# A nanobody against a beta-lactamase hydrolase domain-containing protein

The surface covered by this nanobody joined one face of a helix, a stretch of strand and several adjacent loops. It belonged to a beta-lactamase hydrolase domain-containing protein from Rhodobacterales. Every structure and binding outcome described here was computed, and none was measured.

Target sequence: MDIKTITDTYAVSAQIEPNDVQALVDAGFTTVICNRPDSEVPPALQAAEIKAAVEAAGLKFVINPVVHGQLTQDILDIQAREIETATGKCFAYCASGNRS

Starting nanobody: QVQLQESGGGLVQAGGSLRLSCAASGSISSSYRTGWYRQAPGKEREFVATISRGGSTNYADSVKGRFTISRDNAKNTVYLQMNSLKPEDTAVYYCAVDLLFFEGPIEPKRYWGQGTQVTVSS

The predicted pose of the binder on its target:
């Protein structure tokens, strides 16, 4: 799991697995945002599976999928709110992105 | 690309007031955070105030109770109302906006204005 630090309180990565969650706890993250639609992932990595692991570790899990690369106003509202209101650090994951 | 234009600076007596404006050209519909920073001669640029996308505000301790940040979304403009000004408030004031982009992950990028001078005389 390669975490990209964006600010003191916000970091991002590619797809995570349930066993990555302990590393997020150890790093001081308290909120995990899923930006990945279930249609892009195998069942073992779908939002419900990751949610179960995240919440079992005592962290907040937020589903906010970006479909067709499109940042709608609702997606922006949720993302910005969760980054702002996290009690510790906020972590978001999506697909492995190639920069264009 | 986004460009920011500050205005409203100038010379004012201690105890006086000024209102700074930061007008954005281009789309800021993906804005995450907008704020004011200032830099006095020979000093580092410092945080003054921010307003989040959701409207939450945050202030440096040195300006709390004297400065108010606000936003007019229809005009793409953010304001800083500065009351009870002191000589130590003298600085160039900069506006900045953080916009969210989809780079694979969702990431902010910061854009800066050119600054406006505020001079507070005793």
């Amino acid at each position: 799991m390669d975490i990209k630090t964006i600010t003191d309180t916000y970091a991002v990565s590619a797809q995570i697995e349930p066993n990555d969650v302990q590393a997020l706890v150890d790093a001081g993250f308290t909120t995990v945002i899923c930006n990945r639609p279930d249609s892009e992932v195998p069942p073992a990595l779908q939002a419900a599976e990751i949610k179960a692991a995240v919440e079992a570790a005592g962290l907040k899990f937020v589903i906010n999928p970006v479909v067709h690369g499109q940042l709608t106003q609702d997606i922006l509202d949720i993302q910005a709110r969760e980054i702002e209101t996290a009690t510790g650090k906020c972590f978001a994951y999506c697909a492995s992105g190639n920069r264009s | 690309q986004v460009q920011l234009q500050e205005s409203g600076g100038g010379l004012v007596q201690a105890g006086g007031s000024l209102r700074l404006s930061c007008a954005a050209s281009g789309s800021i519909s993906s804005s995450y955070r907008t704020g004011w920073y200032r830099q006095a001669p020979g000093k580092e640029r410092e945080f003054v105030a921010t307003i989040s996308r959701g409207g939450s505000t945050n202030y440096a301790d040195s300006v709390k109770g004297r400065f108010t940040i606000s936003r007019d979304n229809a005009k793409n403009t953010v304001y800083l109302q500065m009351n009870s000004l002191k000589p130590e408030d003298t600085a160039v004031y900069y506006c900045a906006v953080d916009l969210l982009f989809f780079e694979g992950p969702i990431e902010p990028k910061r854009y800066w204005g050119q600054g406006t001078q505020v001079t507070v005389s005793s």

Residues are numbered sequentially along each chain, without an antibody numbering scheme. All edits were in the binder, and each variant was built on and compared with the incumbent, the best design up to that point.

## CDR3 against the strand and loops

P105A and E107V changed a proline resting on target V12 and C94, and a glutamate that touched target I6 and formed a salt bridge with K4. In predicted binding, the advantage went to the variant, which became the incumbent. Binder A105 met target V12 and G97, while V107 kept I6. The salt bridge was apparently dispensable, although neither edit could be credited alone.

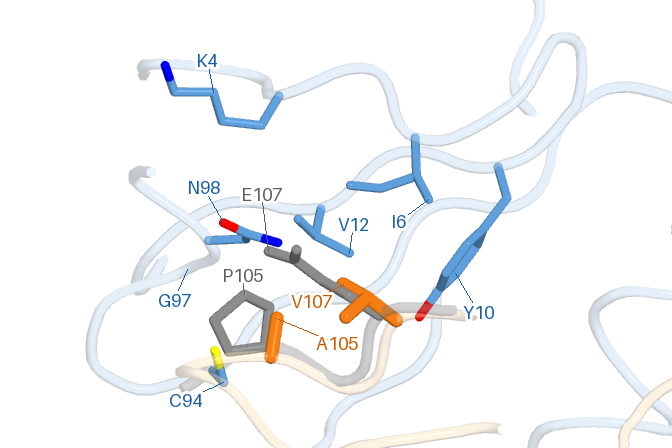
P105A and E107V, with old side chains gray, new ones orange, and target residues including K4, I6, V12 and G97 blue. Dashes in these pictures mark polar contacts in a single prediction; the discussion ignores those that don't recur across predictions.

F102Y and G104Y altered a ring lying on target V66, G69 and L71, and a glycine whose backbone hydrogen-bonded to that of target G97. The pair appeared detrimental to modelled binding. Binder Y102 kept the same partners, and Y104 hydrogen-bonded to target K4 and touched I6, V12 and N98. These additions may not have repaid the loss of glycine's backbone bond and flexibility.

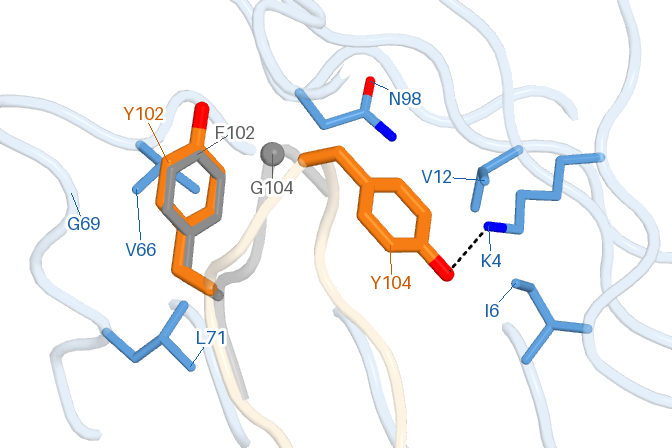
F102Y and G104Y near target K4, V12, V66 and L71.

## The helix face and its neighbours

R53Y replaced an arginine that paired with target D77, hydrogen-bonded to Q73 and lay across L76 and A80, while V107Y replaced the valine on target I6. The binder was predicted to be far less sticky. No reliable pose emerged, so the cause was uncertain, though tyrosine could not have supplied arginine's charge.

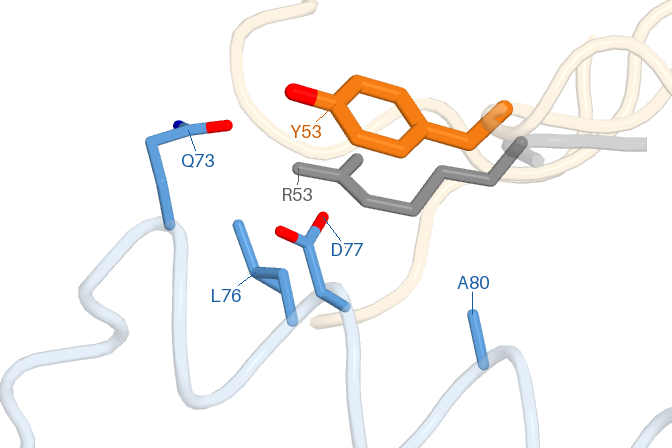
R53Y, laid onto the earlier design's pose, beside target Q73, L76, D77 and A80.

R53I changed the same arginine, and L100W enlarged a leucine touching target L76. The prediction favored the incumbent by a wide margin. Binder I53 touched target A80 and E84 without the former polar bonds. W100 spread over target Y10, L76 and I83, while binder Y32 lost A80 and I83, suggesting that the indole displaced a neighbour.

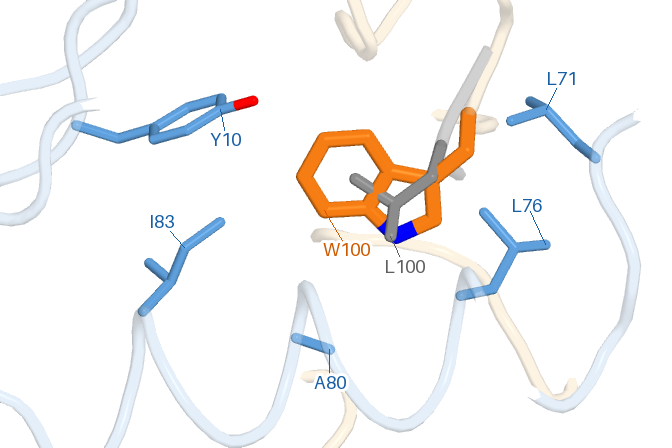
L100W among target Y10, L76, A80 and I83.

F102M and V107W replaced the ring on target V66, G69 and L71 and the valine on I6. They appeared severely detrimental to computed binding. The binder could not be placed with confidence, leaving no contacts to explain why.

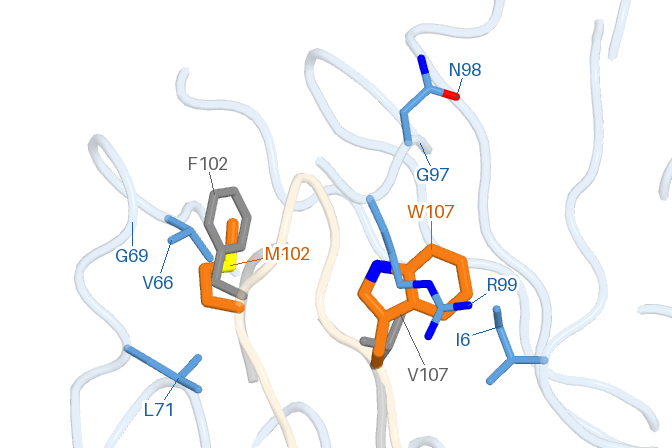
F102M and V107W with target I6, V66, L71 and N98.

S30L and E103Y altered a serine against target L76 and a glutamate that grazed target N98. The modelled binder became much less sticky. Its position was again uncertain, and neither edit could be singled out.

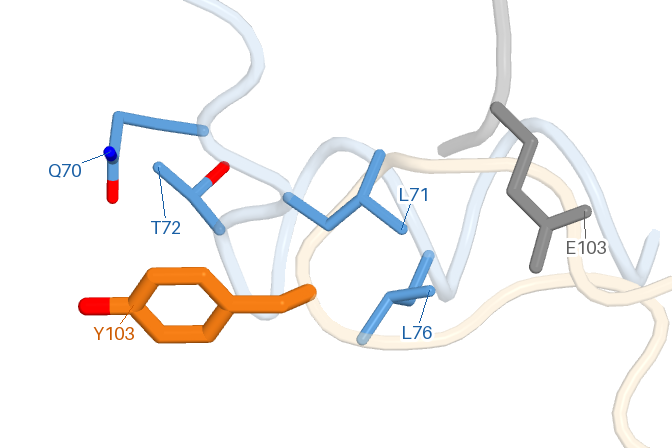
E103Y, laid onto the earlier design's pose, near target Q70, L71, T72 and L76.

Y32L exchanged a tyrosine on target A80 and I83, and S52G removed a hydroxyl bonded to target E84. The variant held the predicted advantage, and both edits were carried forward. Binder L32 covered target A80, I83 and E84, G52 made no lasting contact, and the unedited R33 gained a salt bridge to E84. The smaller residues plausibly let the opposite charges meet.

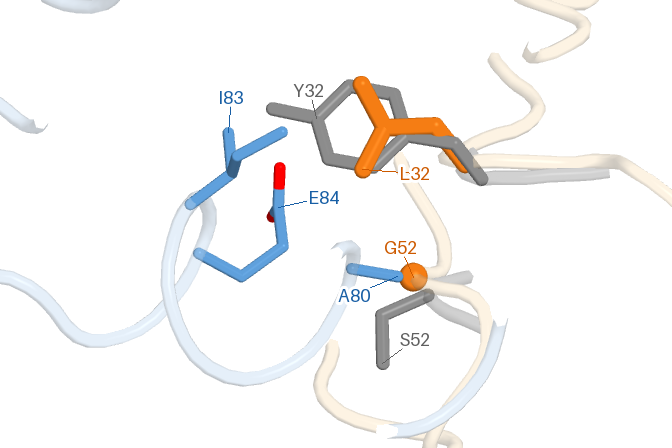
Y32L and S52G beside target A80, I83 and E84.

## Target E84 and the loop around G97

R33L and V107R replaced that bridging arginine and a valine now touching target I6 and N98. They appeared strongly detrimental to predicted binding. Binder L33 found no stable partner, and L32 lost target E84. New hydrogen bonds, from R107 to the backbone of target G97 and R99 and a backbone bond between R53 and target E84, evidently did not compensate.

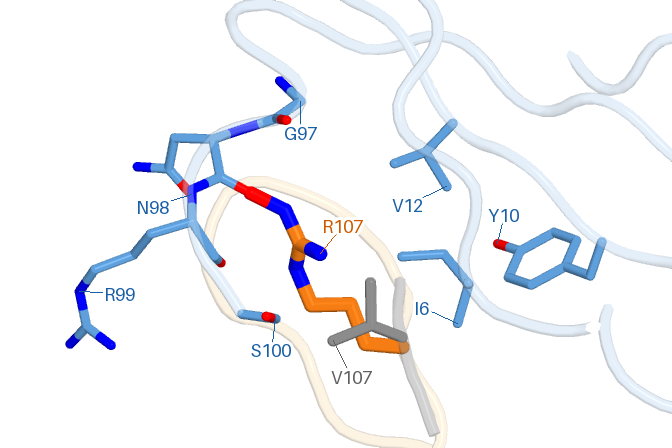
V107R near target I6, G97, N98 and R99.

F101Y and G104R changed residues in only glancing contact, the first with target L71 and the second with C94, S96, G97 and N98. The binder was computed to be less sticky. Both new side chains stayed marginal, while binder A105 lost target G97 and V107 lost target N98. A side chain at 104 may have pushed CDR3 off this loop.

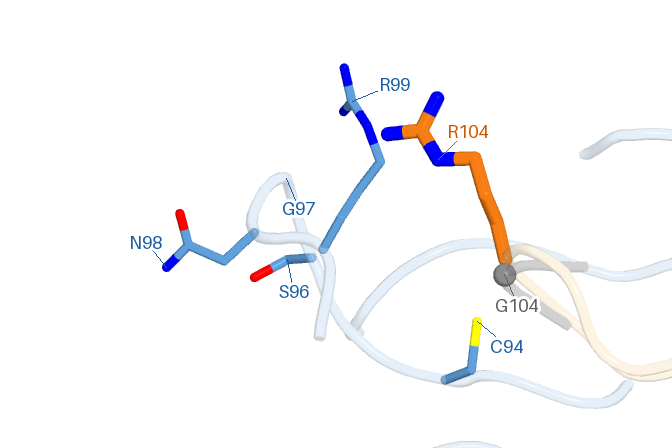
G104R beside target C94, S96, G97 and N98.

R33D reversed the charge facing target E84, and G104L replaced the glycine skirting the G97 loop. The incumbent held a large predicted advantage. Binder D33 lay close to E84, probably repelling it, and L32 lost that contact. L104 only brushed target C94 and A95, while binder A105 and V107 again lost G97 and N98, respectively.

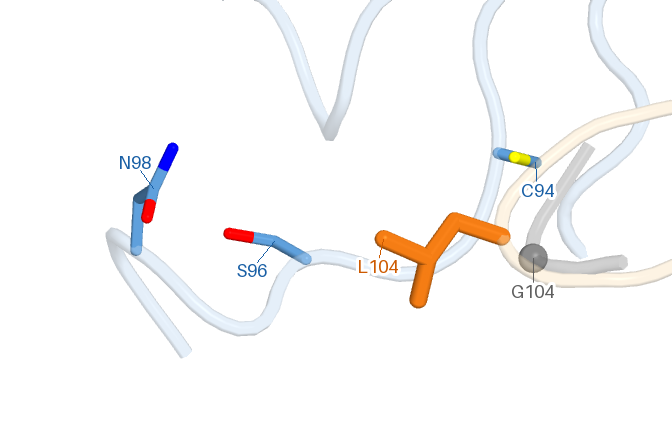
G104L near target C94, S96 and N98.

L32Y and A105P restored starting residues where leucine touched target A80, I83 and E84 and alanine touched V12, G97 and N98. The reversions appeared detrimental to modelled binding. Binder Y32 kept leucine's partners, but R33 lost its salt bridge. P105 returned to target V12 and C94, and V107 lost target N98. The smaller residues therefore seemed to act partly by positioning their neighbours.

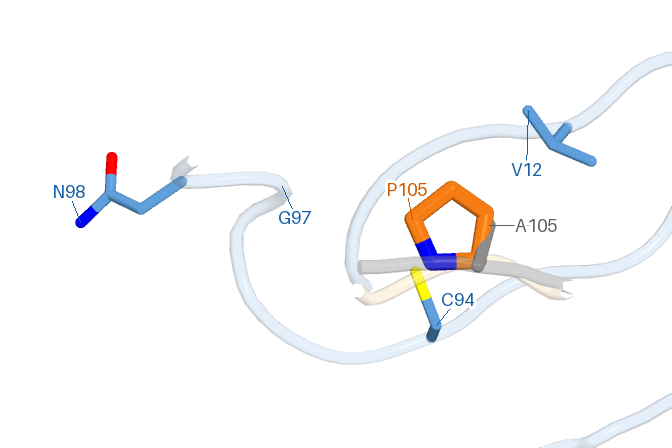
A105P with target V12, C94, G97 and N98.

L32Y and R33F put aromatic rings in place of the leucine and arginine that shared target E84. The predicted result was a far less sticky binder. No dependable pose was found, so crowding and the loss of charge remained conjectures.

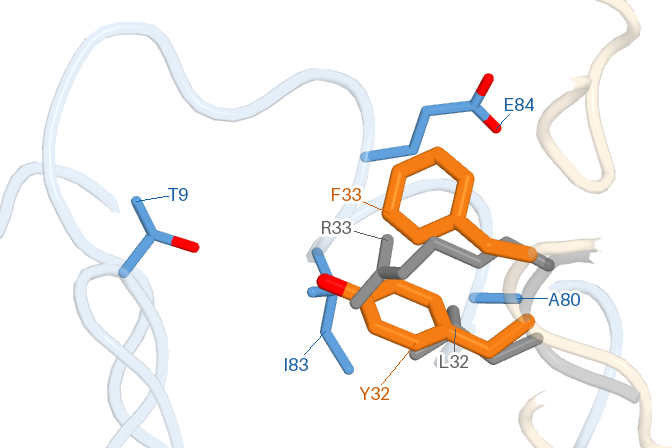
L32Y and R33F near target T9, A80, I83 and E84.

## The patch around target L71 and Q79

S29R changed a serine grazing target Q73 and L76. I106L changed an isoleucine nestled against target N35, V66, L71 and Q79, with a backbone hydrogen bond to Y10. Predicted binding favored the incumbent. Binder R29 bonded to the backbone of target L71 and touched L76, but L106 lost target N35 and V66, hinting that side-chain branching mattered. Binder L32 and R53 also lost helix contacts.

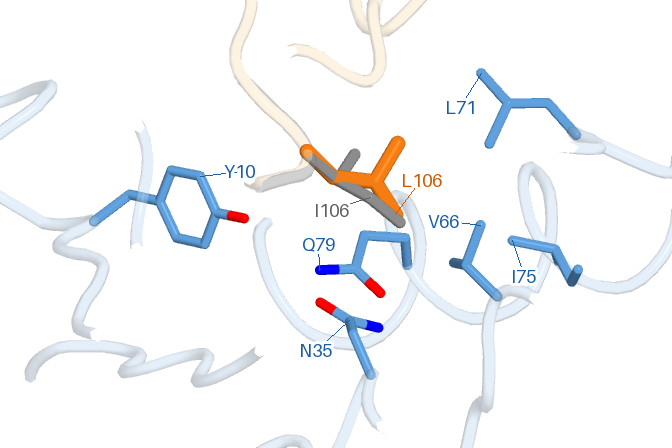
I106L among target Y10, N35, V66, L71 and Q79.

R33K and L100F replaced the arginine paired with target E84 and the leucine on L76. Together they appeared inconsequential for computed binding, and the incumbent stayed. Binder K33 held no steady contact and S30 lost target L76, but F100 covered target L76, Q79, A80 and I83. Broader packing may have offset the missing salt bridge.

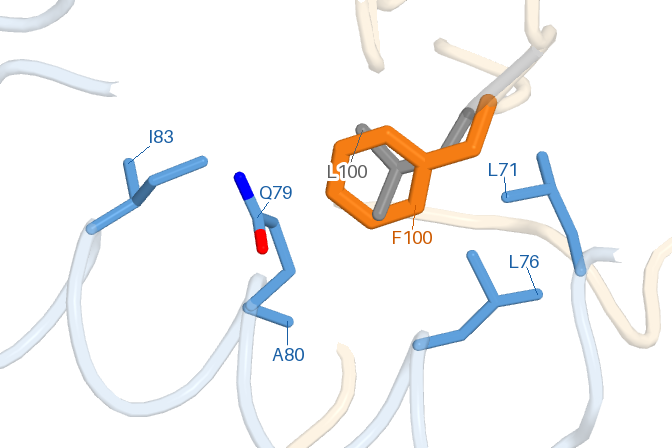
L100F against target L76, Q79, A80 and I83.

F102S removed the ring on target V66, G69 and L71, and A105V enlarged the alanine on V12, G97 and N98. The binder was modelled as much less sticky. Its S102 retained only target L71, V105 traded target N98 for C94, and contacts loosened elsewhere. Lost hydrophobic cover was a likely contributor.

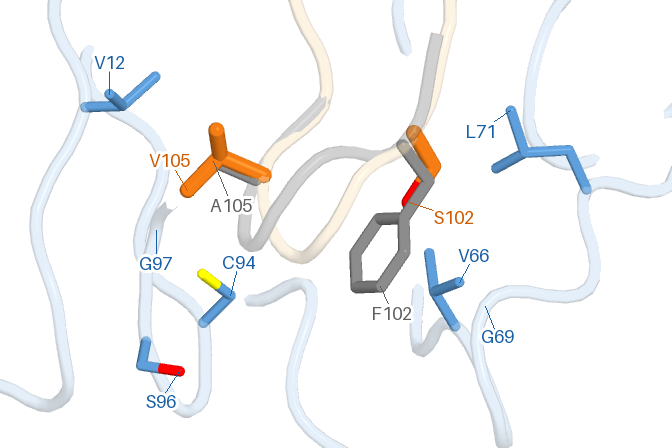
F102S and A105V near target V12, V66, L71 and C94.

L32V shortened the leucine on target A80, I83 and E84, and I106P replaced the isoleucine in the L71 patch. The computed advantage lay heavily with the incumbent. Binder V32 reached only target A80, and P106 kept the bond to target Y10 but lost V66. Despite gains elsewhere, both side chains seemed too short for their sites.

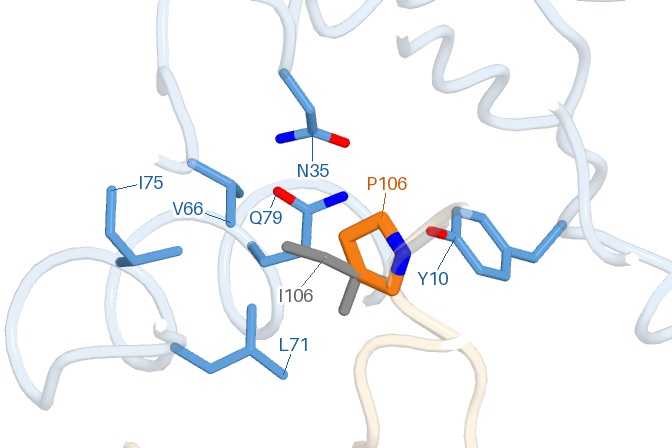
I106P among target Y10, N35, V66 and L71.

R53K changed the arginine spanning target Q73 to A80, and I106S put a small polar residue where isoleucine had met V66 and L71. The pair appeared highly detrimental to predicted binding. Without a trustworthy pose, the loss could not be traced to particular contacts.

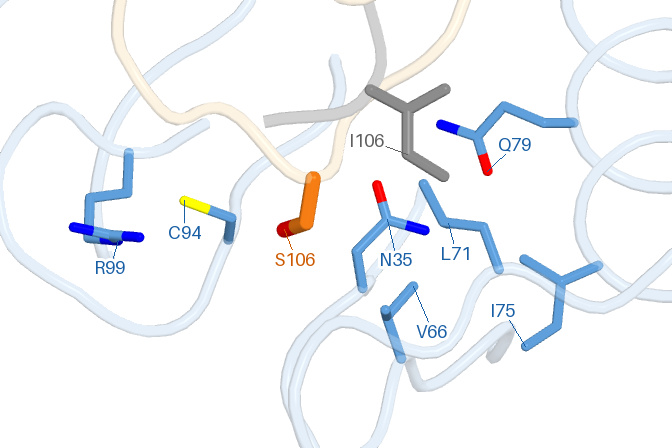
I106S near target N35, V66, L71 and Q79.

## The contacts at target L76 and N98

S30T and G104H altered the serine on target L76 and the glycine beside the G97 loop. They rendered the binder less sticky in the prediction. Binder T30 kept L76, and H104 only skimmed the loop. As with arginine and leucine at 104, binder A105 lost target G97 and V107 lost target N98, suggesting little tolerance for bulk.

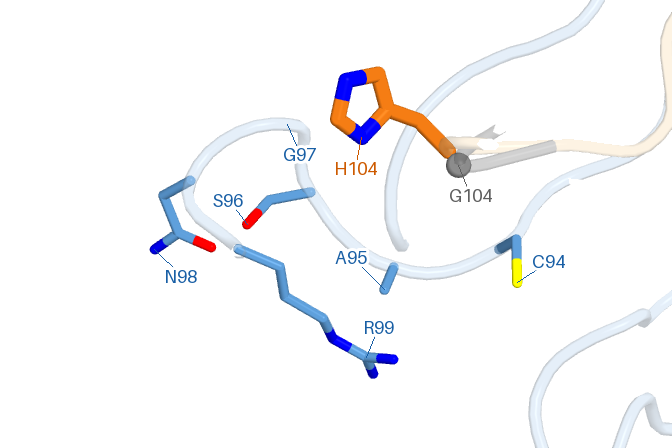
G104H beside target residues C94 to R99.

S30F and V107Q replaced the same serine and the valine on target I6 and N98. The incumbent was far ahead in modelled binding. Binder F30 added target Q73, while Q107 kept only I6. The bonds from binder R33 to target E84 and from R53 to target Q73 disappeared as CDR2 formed hydrogen bonds to E84, which suggested an unfavorable shift along the helix.

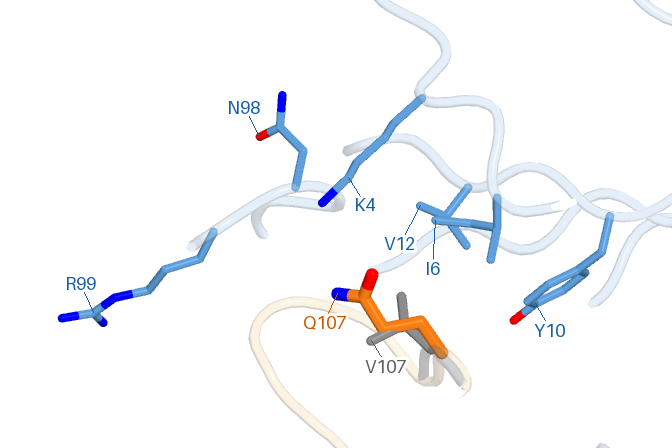
V107Q near target K4, I6, V12 and N98.

## The interface as a whole

The best design carried Y32L, S52G, P105A and E107V. It was predicted to bind far better than the starting nanobody, and its interface was modelled with confidence.

Final sequence: QVQLQESGGGLVQAGGSLRLSCAASGSISSSLRTGWYRQAPGKEREFVATIGRGGSTNYADSVKGRFTISRDNAKNTVYLQMNSLKPEDTAVYYCAVDLLFFEGAIVPKRYWGQGTQVTVSS

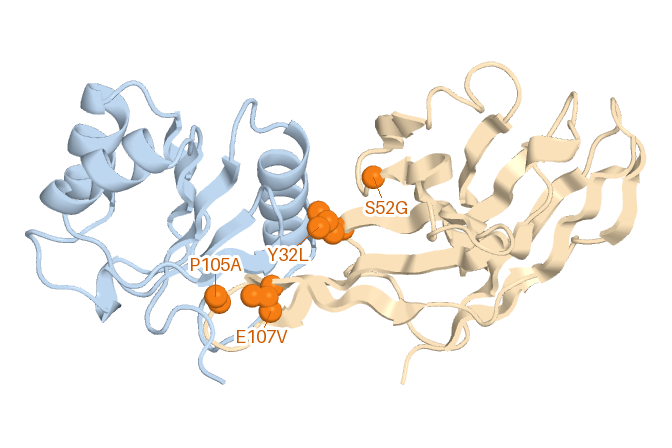
The final complex, with the target pale blue, the binder pale orange and the side chains that differ from the start as orange spheres.

Because edits came in pairs, the preferences of single positions remained inferences. On the helix, the predictions favored arginine at binder 53 for target D77 and Q73, and leucine at 32 for target A80 and I83. Arginine at 33 paired with target E84, with glycine at 52. Serine at 30 and leucine at 100 covered target L76, although phenylalanine at 100 was tolerated alongside lysine at 33.

Around target V66 and L71, the predictions favored closely fitted hydrophobic side chains: phenylalanine at binder 102 and isoleucine at 106, with its backbone bond to target Y10. Along the strand and the G97 loop they favored compact binder residues, namely G104, A105 and V107, with the unedited P108 on target I6 and Y10. They disfavored added bulk at 104, large or polar residues at 107, negative charge facing target E84, and new contacts gained at the expense of neighbouring ones.